Substitutions in an antibody Fv against a Tumebacillus DUF2922 protein

The target is a DUF2922 domain-containing protein from Tumebacillus: MQRNLELNFMTNLKKKAKLIIPEPKPNLTVTEIHNVMDLVIQKGIFGFPQGLAVEKLSARIVESNVVKIEL

The starting Fv, numbered sequentially along each chain (H: for heavy, L: for light, no prefix for the target), is: VH: EVQLVQSGAEVKKPGSSVKVSCKASGGTFSNYATSWVRQAPGQGLEWMGVIIPILGTANYAQKFQGRVTITADESTSTAYMELSSLRSEDTAVYYCARYRAGPDSAPSWGQGTLVTVSS VL: NFMLTQPHSVSESPGKTVTISCTRSSGNVGNIFRQWYQQRPGSAPTTVIYEGSKRPSGVPDRFSGSIDSSSNSASLTISGLKTEDEADYYCQSADSSDKGEVFGGGTKLTVL

The two are predicted to dock like this:
Amino acid sequence: MQRNLELNFMTNLKKKAKLIIPEPKPNLTVTEIHNVMDLVIQKGIFGFPQGLAVEKLSARIVESNVVKIEL
Amino acid sequence: EVQLVQSGAEVKKPGSSVKVSCKASGGTFSNYATSWVRQAPGQGLEWMGVIIPILGTANYAQKFQGRVTITADESTSTAYMELSSLRSEDTAVYYCARYRAGPDSAPSWGQGTLVTVSS
Amino acid sequence: NFMLTQPHSVSESPGKTVTISCTRSSGNVGNIFRQWYQQRPGSAPTTVIYEGSKRPSGVPDRFSGSIDSSSNSASLTISGLKTEDEADYYCQSADSSDKGEVFGGGTKLTVL
């Protein structure tokens, strides 16, 4: 099972951008996630092709399972 | 107030690697980012990359992709920058800078680490 | 890709006011200018303006930062200039590519 933390932002170009963190540390709190997203916005430490993050939209954990079918 | 203390100066041969440390003292915050910036003699500041230790996420300048690795150890409040396949043009002072959100959150800078690459 | 352009050098007399510009070379992406750093000879940089216009504790209020989105530029203004203000000054912006951060080329301030 693969787990990704997805942080979604609105950009200064009015587009949506996503920061994906594979295998996030367990038990991240809502406060910790807010603080990380504030780092991205206030300090401008990540760029995206869509522009720079200026607004927090959402955060989610996405879990997926892949079953390989041998042919 | 947090102070950043970097490891000491190093002299390296071309083709080798260097690992510079940056330890925060006087306090520990769980949610911060550490950037690495270098300055060749007589030159300006050049961004190398950044890490957010709580997420384990690092982002690198394209120029250094494949040669730089930035890591962190939260238990010691220490970030690391390793640069491989060193060349003479990698001779520079290497700085860490620490970012956090919140009030009074101006970036702090380490004292710098001189890395000299000579044959 | 874009660049942050600063004048190579500026000079002014003690007590006067100097303004150092930082202009982004391409793209109207809104206000993304972040920090100004001071670097005295032989020393590490220190932050004099962060988040566009905020002053850290200990930085005199004669240092101010401003942003002009219409000209895609930021300015550092130092009033009441003192000889200890002689240093190199760097602007920093976020980069809309995947690089993260961009520094200006730096401005050498001479106080005569």
């Amino acid at each position: 099972m693969q787990r990704n933390l997805e942080l979604n932002f609105m950009t200064n170009l009015k587009k949506k951008a996503k920061l994906i963190i594979p295998e996030p540390k367990p038990n991240l709190t809502v406060t910790e996630i807010h603080n990380v997203m504030d780092l991205v916005i206030q300090k401008g430490i990540f760029g995206f092709p869509q522009g720079l993050a200026v607004e927090k939209l959402s955060a989610r954990i996405v879990e997926s399972n892949v079953v390989k079918i041998e042919l | 107030e947090v102070q950043l203390v970097q490891s000491g100066a190093e002299v390296k041969k071309p083709g080798s690697s260097v690992k510079v440390s940056c330890k925060a003292s006087g306090g520990t915050f769980s949610n911060y980012a550490t950037s690495w910036v270098r300055q060749a003699p007589g030159q300006g500041l050049e961004w190398m990359g950044v890490i957010i230790p709580i997420l384990g996420t690092a982002n690198y300048a394209q120029k250094f992709q494949g040669r730089v690795t930035i890591t962190a150890d939260e238990s010691t409040s220490t970030a690391y920058m390793e640069l491989s396949s060193l060349r003479s043009e990698d001779t520079a002072v290497y700085y860490c800078a620490r970012y956090r959100a919140g009030p009074d959150s101006a970036p702090s800078w380490g004292q710098g680490t001189l890395v000299t690459v000579s044959s | 890709n874009f660049m942050l352009t600063q004048p190579h050098s500026v000079s002014e007399s003690p007590g006067k006011t100097v303004t150092i510009s930082c202009t982004r070379s391409s793209g109207n992406v809104g206000n993304i200018f972040r920090q100004w750093y001071q670097q005295r000879p032989g020393s590490a940089p220190t932050t004099v303006i962060y988040e566009g216009s905020k002053r850290p504790s200990g930085v005199p209020d004669r240092f101010s930062g401003s942003i002009d989105s219409s000209s895609n530029s930021a300015s550092l203004t130092i009033s009441g200039l003192k000889t200890e203000d002689e240093a190199d000054y760097y602007c920093q912006s976020a980069d809309s590519s995947d690089k993260g951060e961009v520094f200006g080329g730096g401005t050498k301030l001479t106080v005569l």

Every structure and binding outcome here is a computed prediction, not a measurement.

Trial 1. Is the interaction with the target likely to be reinforced by H:A101L, L:I32Y and L:E51L? Prediction: no, likely undermined, so the starting design remains the baseline. In CDR-H3, H:L101 reaches N35, L39 and Q42 as well as alanine's partner D38. In CDR-L1, L:Y32 adds G51 to its contact with L52. In CDR-L2, however, L:L51 trades a salt bridge with K43 for contact with Q42. That trade may outweigh the added packing, but the three effects cannot be separated here.

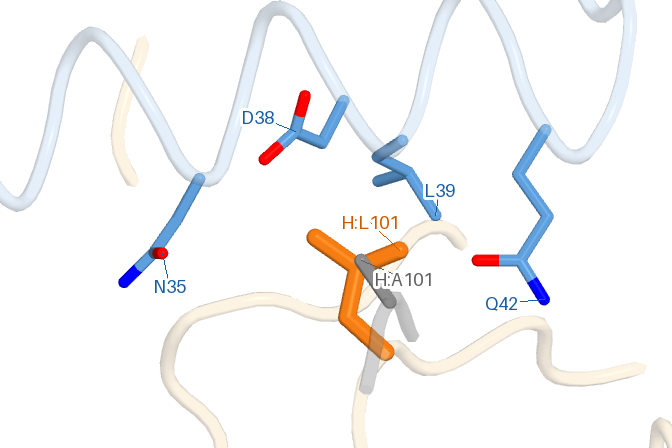
H:A101L beside target N35, D38, L39 and Q42, with the old side chain in gray, the new one in orange and target residues in blue. Dashes in these pictures mark polar contacts in a single prediction; the text counts only contacts that most of the models share.

Trial 2. Is H:I54S with H:S105Q an upgrade? Prediction: no, a downgrade. H:I54 in CDR-H2 lies against L28, E32 and V36; serine keeps only E32 and adds a backbone hydrogen bond to K25. In CDR-H3, H:Q105 retains the backbone hydrogen bond to K43 but loses the side-chain one. New hydrogen bonds also form elsewhere, but perhaps cannot replace isoleucine's nonpolar surface.

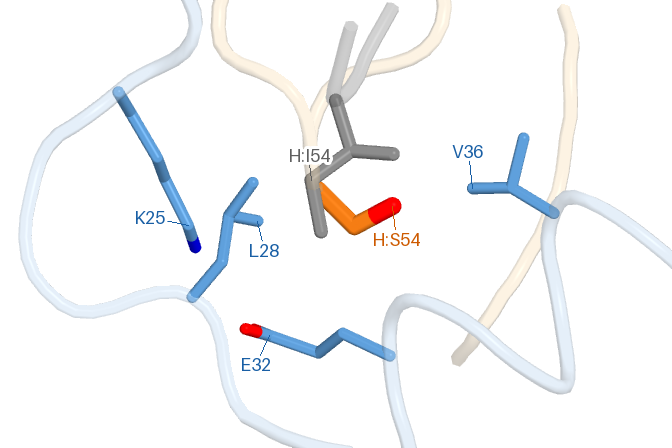
H:I54S with target K25, L28, E32 and V36.

Trial 3. A quick question: do H:N31T and L:E101Q make the Fv bind better? Prediction: yes, binding goes up, and both enter the baseline. H:T31 in CDR-H1 keeps N35 and adds V36, a suitable partner for threonine's methyl group. In CDR-L3, L:E101 only grazes I45, whereas glutamine rests against it and hydrogen-bonds to the G44 backbone. An amide can donate to a backbone carbonyl as a carboxylate cannot, although either substitution could account for the gain.

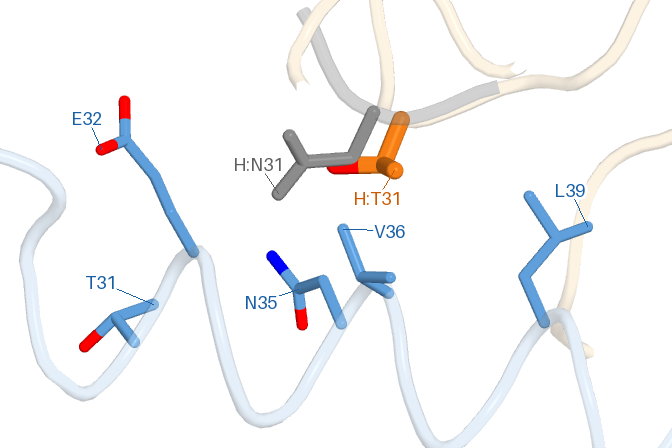
H:N31T with target T31, E32, N35, V36 and L39.

Trial 4. Do H:T31S and H:L55F cost us anything in binding? Prediction: yes, some binding is lost. Without the methyl group, H:S31 keeps N35 but gives up V36. In CDR-H2, H:F55 adds L5 and L7 to leucine's partners I21 and V36, while the bond from L:Q101 to G44 disappears. The ring may fit awkwardly despite its reach, or the missing methyl may matter.

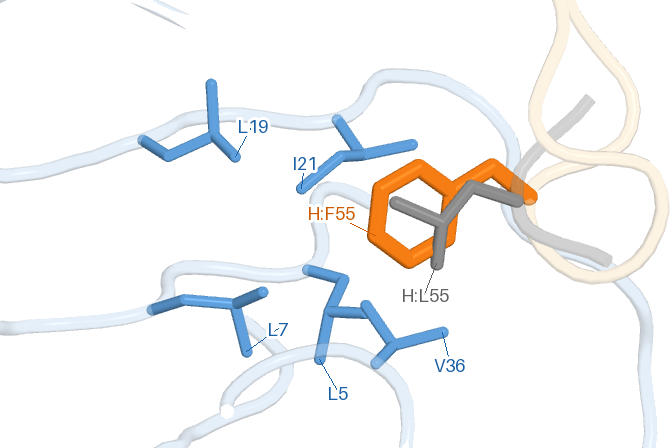
H:L55F with target L5, L7, L19, I21 and V36.

Trial 5. What is your best estimate: do H:L55D and H:S105W strengthen, weaken or preserve binding? Prediction: they weaken it greatly, by this estimate. H:D55 leaves I21 and V36 and only brushes E23. H:W105 keeps the backbone bond to K43 but lacks serine's side-chain bond. A plausible cause is the carboxylate, which suits neither a hydrophobic patch nor an acidic neighbor, though tryptophan's bulk may contribute.

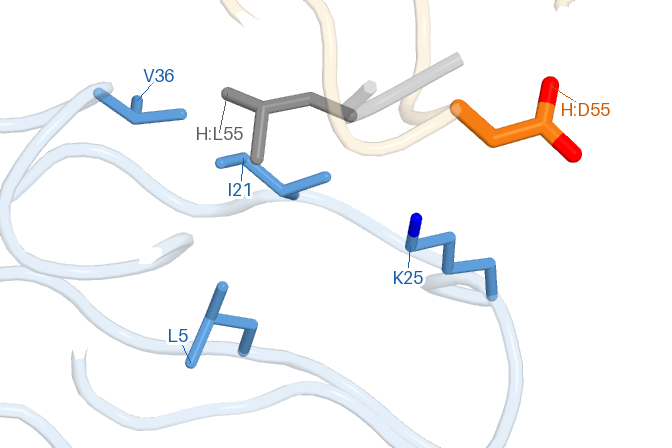
H:L55D with target L5, I21, K25 and V36.

Trial 6. Do H:I52L and L:D98P strengthen binding? Prediction: no, it stays about the same, and the baseline stands. H:I52 in CDR-H2 meets V36, L39, I45 and F46, while leucine keeps only the last two. In CDR-L3, proline gives up aspartate's faint contacts with G47, F48 and P49. The bond from L:Q101 to G44 also goes, and L:E51 gains packing against K43. The contacts do not readily explain why so little changes.

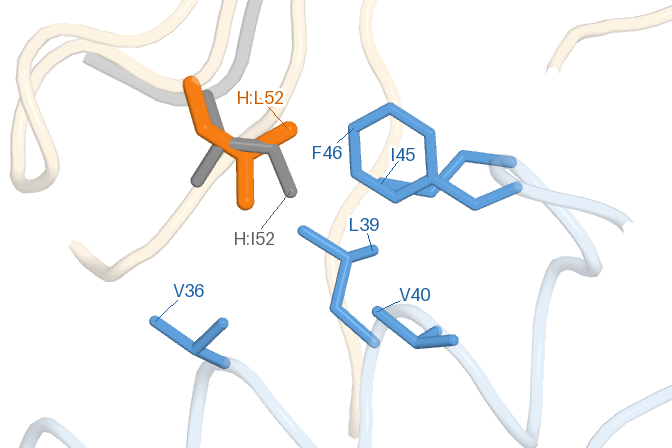
H:I52L with target V36, L39, V40, I45 and F46.

Trial 7. Are L:A94Y and L:G100W likely to reinforce the interaction? Prediction: no, they likely undermine it. Both small CDR-L3 residues skim the target loop that begins at G44. L:Y94 lies along G44 to G47 and L52, hydrogen-bonding to the G44 and I45 backbones, but L:W100 finds no lasting partner. Tyrosine's new contacts look attractive, yet CDR-L3 may need glycine's flexibility or lack room for two large rings.

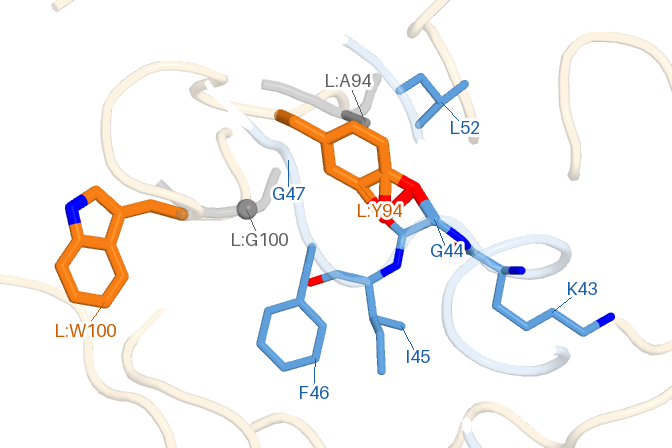
L:A94Y and L:G100W with target K43 to G47 and L52.

Trial 8. Is the combination of H:L55Y, L:D95L and L:G100W an upgrade? Prediction: no, a large downgrade. H:Y55 keeps I21 and V36 and adds L5 and L28. In CDR-L3, L:D95L shifts a marginal contact from G47 and F48 to F46 and G47, and L:W100 again has no stable hold on the target. Its presence in two unfavorable trials makes tryptophan a suspect, without isolating it.

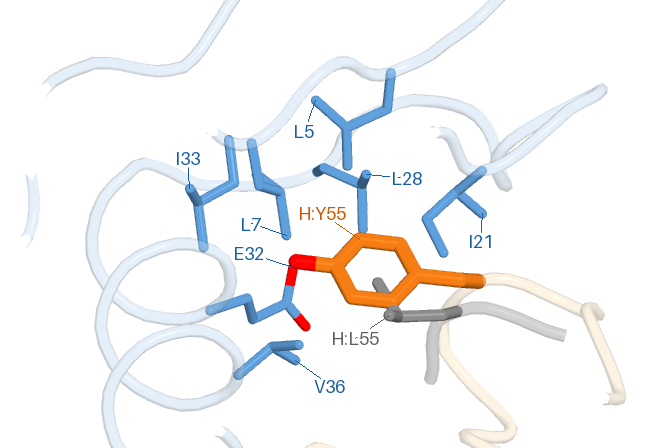
H:L55Y with target L5, L7, I21, L28, E32, I33 and V36.

Trial 9. Briefly, do H:T57L, L:R34Q and L:E51N make the Fv bind better? Prediction: no, binding stays about the same, and none is kept. In CDR-H2, H:L57 exchanges threonine's contact with I21 for L19 and F46. In CDR-L1, L:Q34 loses arginine's bond to the I41 backbone and its packing against K43. L:N51 forfeits the K43 salt bridge and just reaches Q42. Either these losses matter little, or the hydrophobic packing and a new backbone bond from H:G102 to K43 offset them.

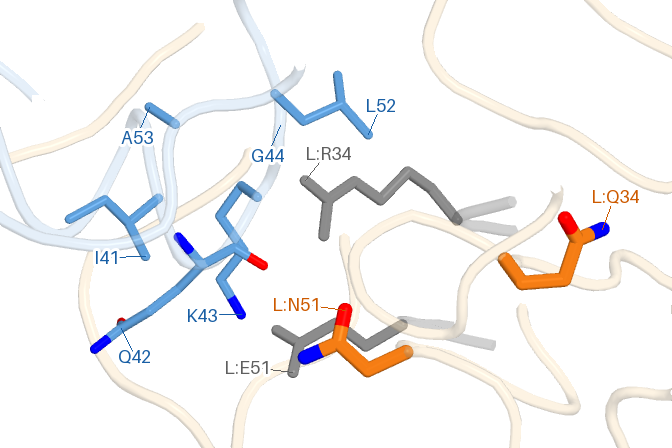
L:R34Q and L:E51N with target I41 to G44, L52 and A53.

Trial 10. Does H:A33I cost us anything in binding? Prediction: yes, a great deal is lost. This CDR-H1 alanine lightly touches L39 and I45, and isoleucine presses against both. Some packing appears elsewhere, but H:I52 loses L39, and the hydrogen bonds from L:R34 to I41 and L:Q101 to G44 vanish. Here a single substitution is responsible, probably because the branched side chain wedges into a tight space and shifts the target against both chains.

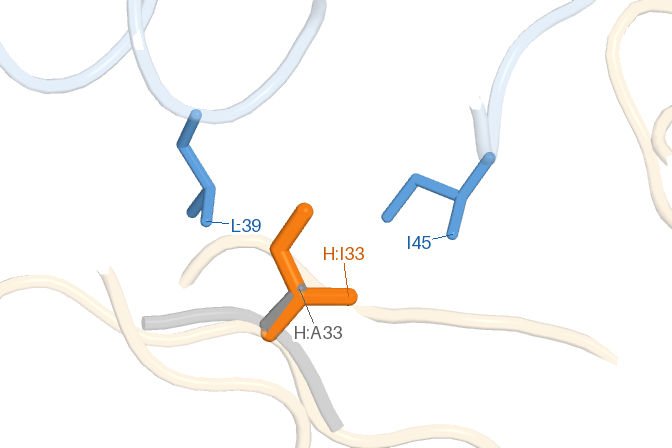
H:A33I with target L39 and I45.

Trial 11. At your best estimate, does H:L55Y alone strengthen, weaken or preserve binding? Prediction: it weakens it. Tyrosine meets I21 and V36 just as leucine does, while H:I52 loses L39 and L:E51 gains packing against K43. Those changes explain little, but a flat ring with a polar tip may suit this patch less well than leucine. The predicted drop is smaller than in trial 8, suggesting that the light-chain substitutions there add harm of their own.

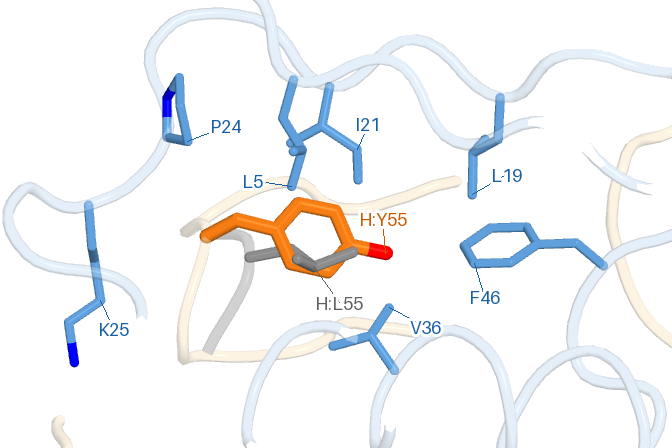
H:L55Y with target L5, L19, I21, P24, K25, V36 and F46.

Trial 12. Does H:A101L alone strengthen binding? Prediction: yes, it strengthens binding and joins the baseline. Alanine now scarcely reaches D38, L39 and Q42, whereas leucine settles against all three and N35, apparently filling space along one face of the helix. H:T31 also gains L39 and L:E51 hydrogen-bonds to Q42, although L:R34 loses its bond to I41. The setback in trial 1 therefore probably comes from the light chain, allowing for the different baseline.

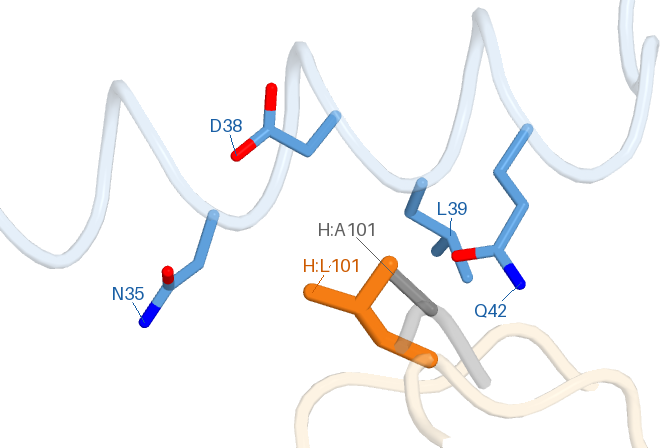
H:A101L with target N35, D38, L39 and Q42.

Trial 13. Is the interaction likely to be reinforced by L:D98H? Prediction: no, likely left as is, and the baseline keeps aspartate. Neither side chain makes a persistent target contact from this CDR-L3 position, although neighboring L:K99 gains F48. With the similar result for proline in trial 6, this suggests a tolerant position at the edge of the interface.

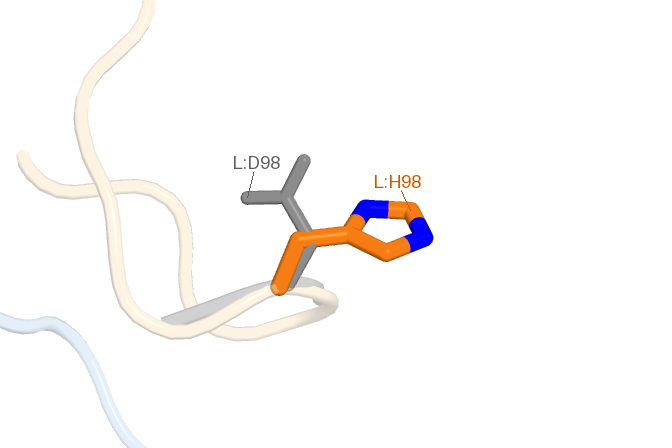
L:D98H, with no target residue near enough to be drawn.

Trial 14. Do H:I52Y, H:R100E and L:K99E amount to an upgrade? Prediction: no, a steep downgrade. H:Y52 keeps L39 and F46 but loses V36. H:E100 in CDR-H3 preserves the backbone bond to K43, and L:E99 replaces several glancing contacts with packing against F46. Hydrogen bonds from H:P53 to K25 and L:Q101 to G44 disappear. Tyrosine may crowd an aliphatic site, or the two charge reversals may disturb the binder's loops.

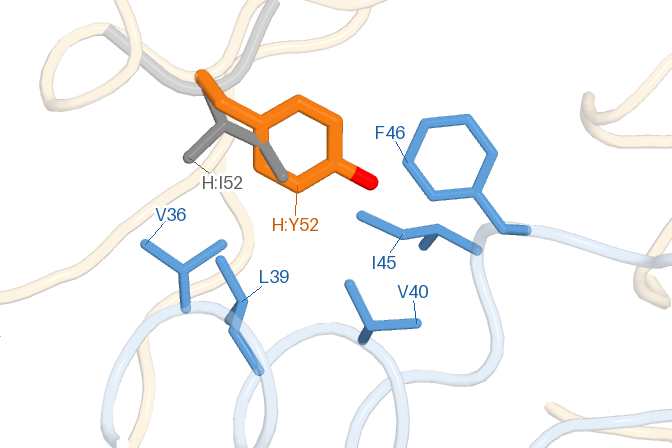
H:I52Y with target V36, L39, V40, I45 and F46.

Trial 15. A quick one: do H:I54L, H:N59L and H:S105D make the Fv bind better? Prediction: no, binding stays about the same, and the baseline is unchanged. H:L54 adds V36 to E32, and H:L59 in CDR-H2 rests against F46 as asparagine does. H:D105 keeps only the backbone bond to K43, with no salt bridge despite its charge. Unless the effects cancel, serine's side-chain bond is dispensable, which would point toward H:I54S as the problem in trial 2.

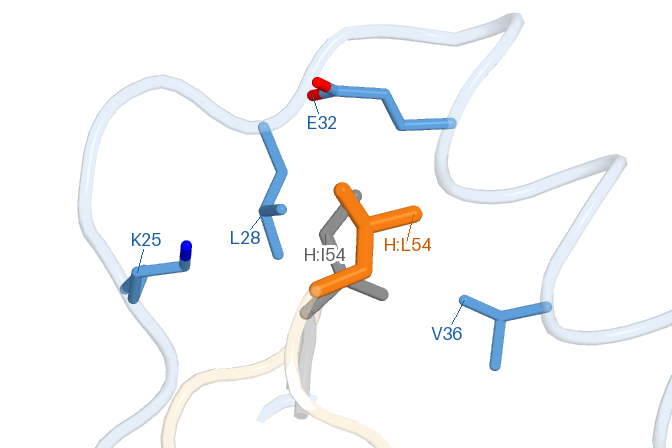
H:I54L with target K25, L28, E32 and V36.

Trial 16. Do H:P103T, L:I32Y and L:S96E cost us anything in binding? Prediction: no, the design gains binding, and all three enter the baseline. H:T103 in CDR-H3 makes a backbone hydrogen bond to K43 where proline has no regular contact. L:Y32 extends isoleucine's packing from L52 to G47 and G51, and hydrogen-bonds to the backbones of F48, P49 and G51. L:E96 in CDR-L3 firms up a light contact with P49, and L:N31 now engages N12 and L13. Tyrosine's ring and hydroxyl seem well matched to a glycine-rich loop with accessible backbone, but no substitution here can claim the gain alone.

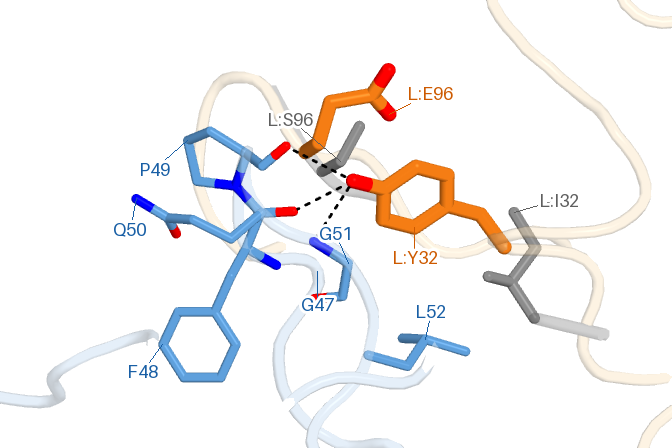
L:I32Y and L:S96E with target G47 to L52.

Trial 17. Would you estimate that H:L55G and H:T103I strengthen, weaken or preserve binding? Prediction: they weaken it, by this estimate. Glycine gives up leucine's packing against I21 and V36 and merely skirts I21 to K25. H:I103 loses the backbone bond to K43 and only grazes Q42. H:I54 picks up V36 and a backbone bond to K25, apparently too little to compensate.

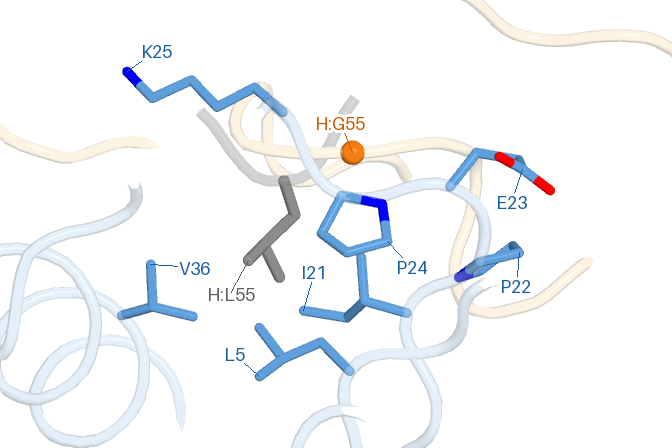
H:L55G with target L5, I21 to K25 and V36.

Trial 18. Do H:P53N, L:Y32P and L:G100R strengthen binding? Prediction: no, binding gets weaker. H:N53 in CDR-H2 keeps proline's backbone bond to K25, and L:R100 brushes G47 as glycine does. L:P32, however, retains only a faint touch on L52, losing all of tyrosine's hydrogen bonds, and L:N31 lets go of N12 and L13. That lost network is the most visible explanation, though the other substitutions could alter loop shape.

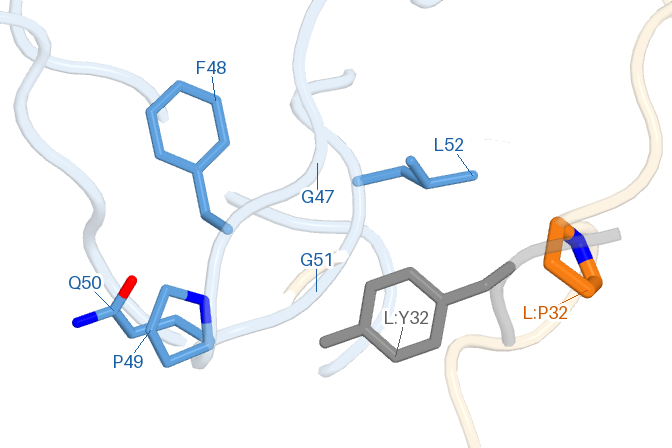
L:Y32P with target G47 to L52.

The best design overall is the baseline from trial 16, which is predicted to bind far better than the start and has a confidently modelled interface. It carries H:N31T, H:A101L, H:P103T, L:I32Y, L:S96E and L:E101Q: VH: EVQLVQSGAEVKKPGSSVKVSCKASGGTFSTYATSWVRQAPGQGLEWMGVIIPILGTANYAQKFQGRVTITADESTSTAYMELSSLRSEDTAVYYCARYRLGTDSAPSWGQGTLVTVSS VL: NFMLTQPHSVSESPGKTVTISCTRSSGNVGNYFRQWYQQRPGSAPTTVIYEGSKRPSGVPDRFSGSIDSSSNSASLTISGLKTEDEADYYCQSADESDKGQVFGGGTKLTVL

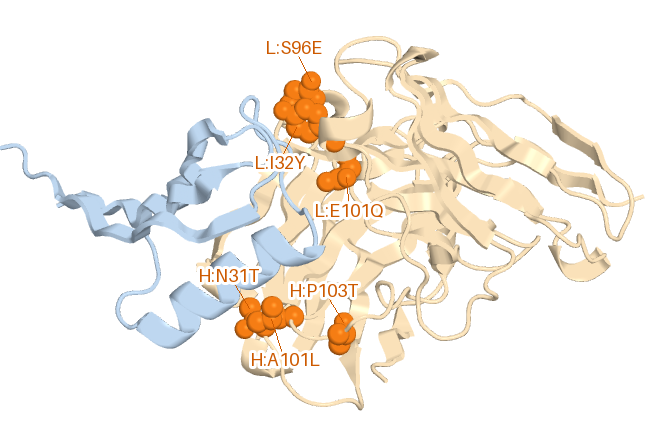
The whole final complex, with the target in pale blue, the binder in pale orange and side chains that differ from the start as orange spheres.

What, then, does this target want from a binder? Along its helix and the adjoining hydrophobic surface, the predictions favor medium-sized aliphatic side chains: H:L101 against N35, D38 and L39, H:L55 against I21 and V36, and isoleucine or leucine at H:52 and H:54. Single substitutions support the leucines at H:101 and H:55, as well as the small alanine at H:33.

Around K43 and the loop from G44 to L52, the predictions favor hydrogen bonds involving backbone. L:Q101 supplies an amide, L:Y32 a hydroxyl on a ring that also packs, and CDR-H3 its own main chain. These choices, like H:T31 on the helix and L:E96 beside P49, are supported only in combination.

The predictions argue against bulk at H:33 and tyrosine at H:55. Less certainly, since other substitutions accompany them, they disfavor phenylalanine, aspartate or glycine at H:55, tyrosine at H:52, serine at H:54, proline at L:32 and large replacements for L:G100. A bigger side chain often touches more of this target, but the predictions appear to favor it only where there is room.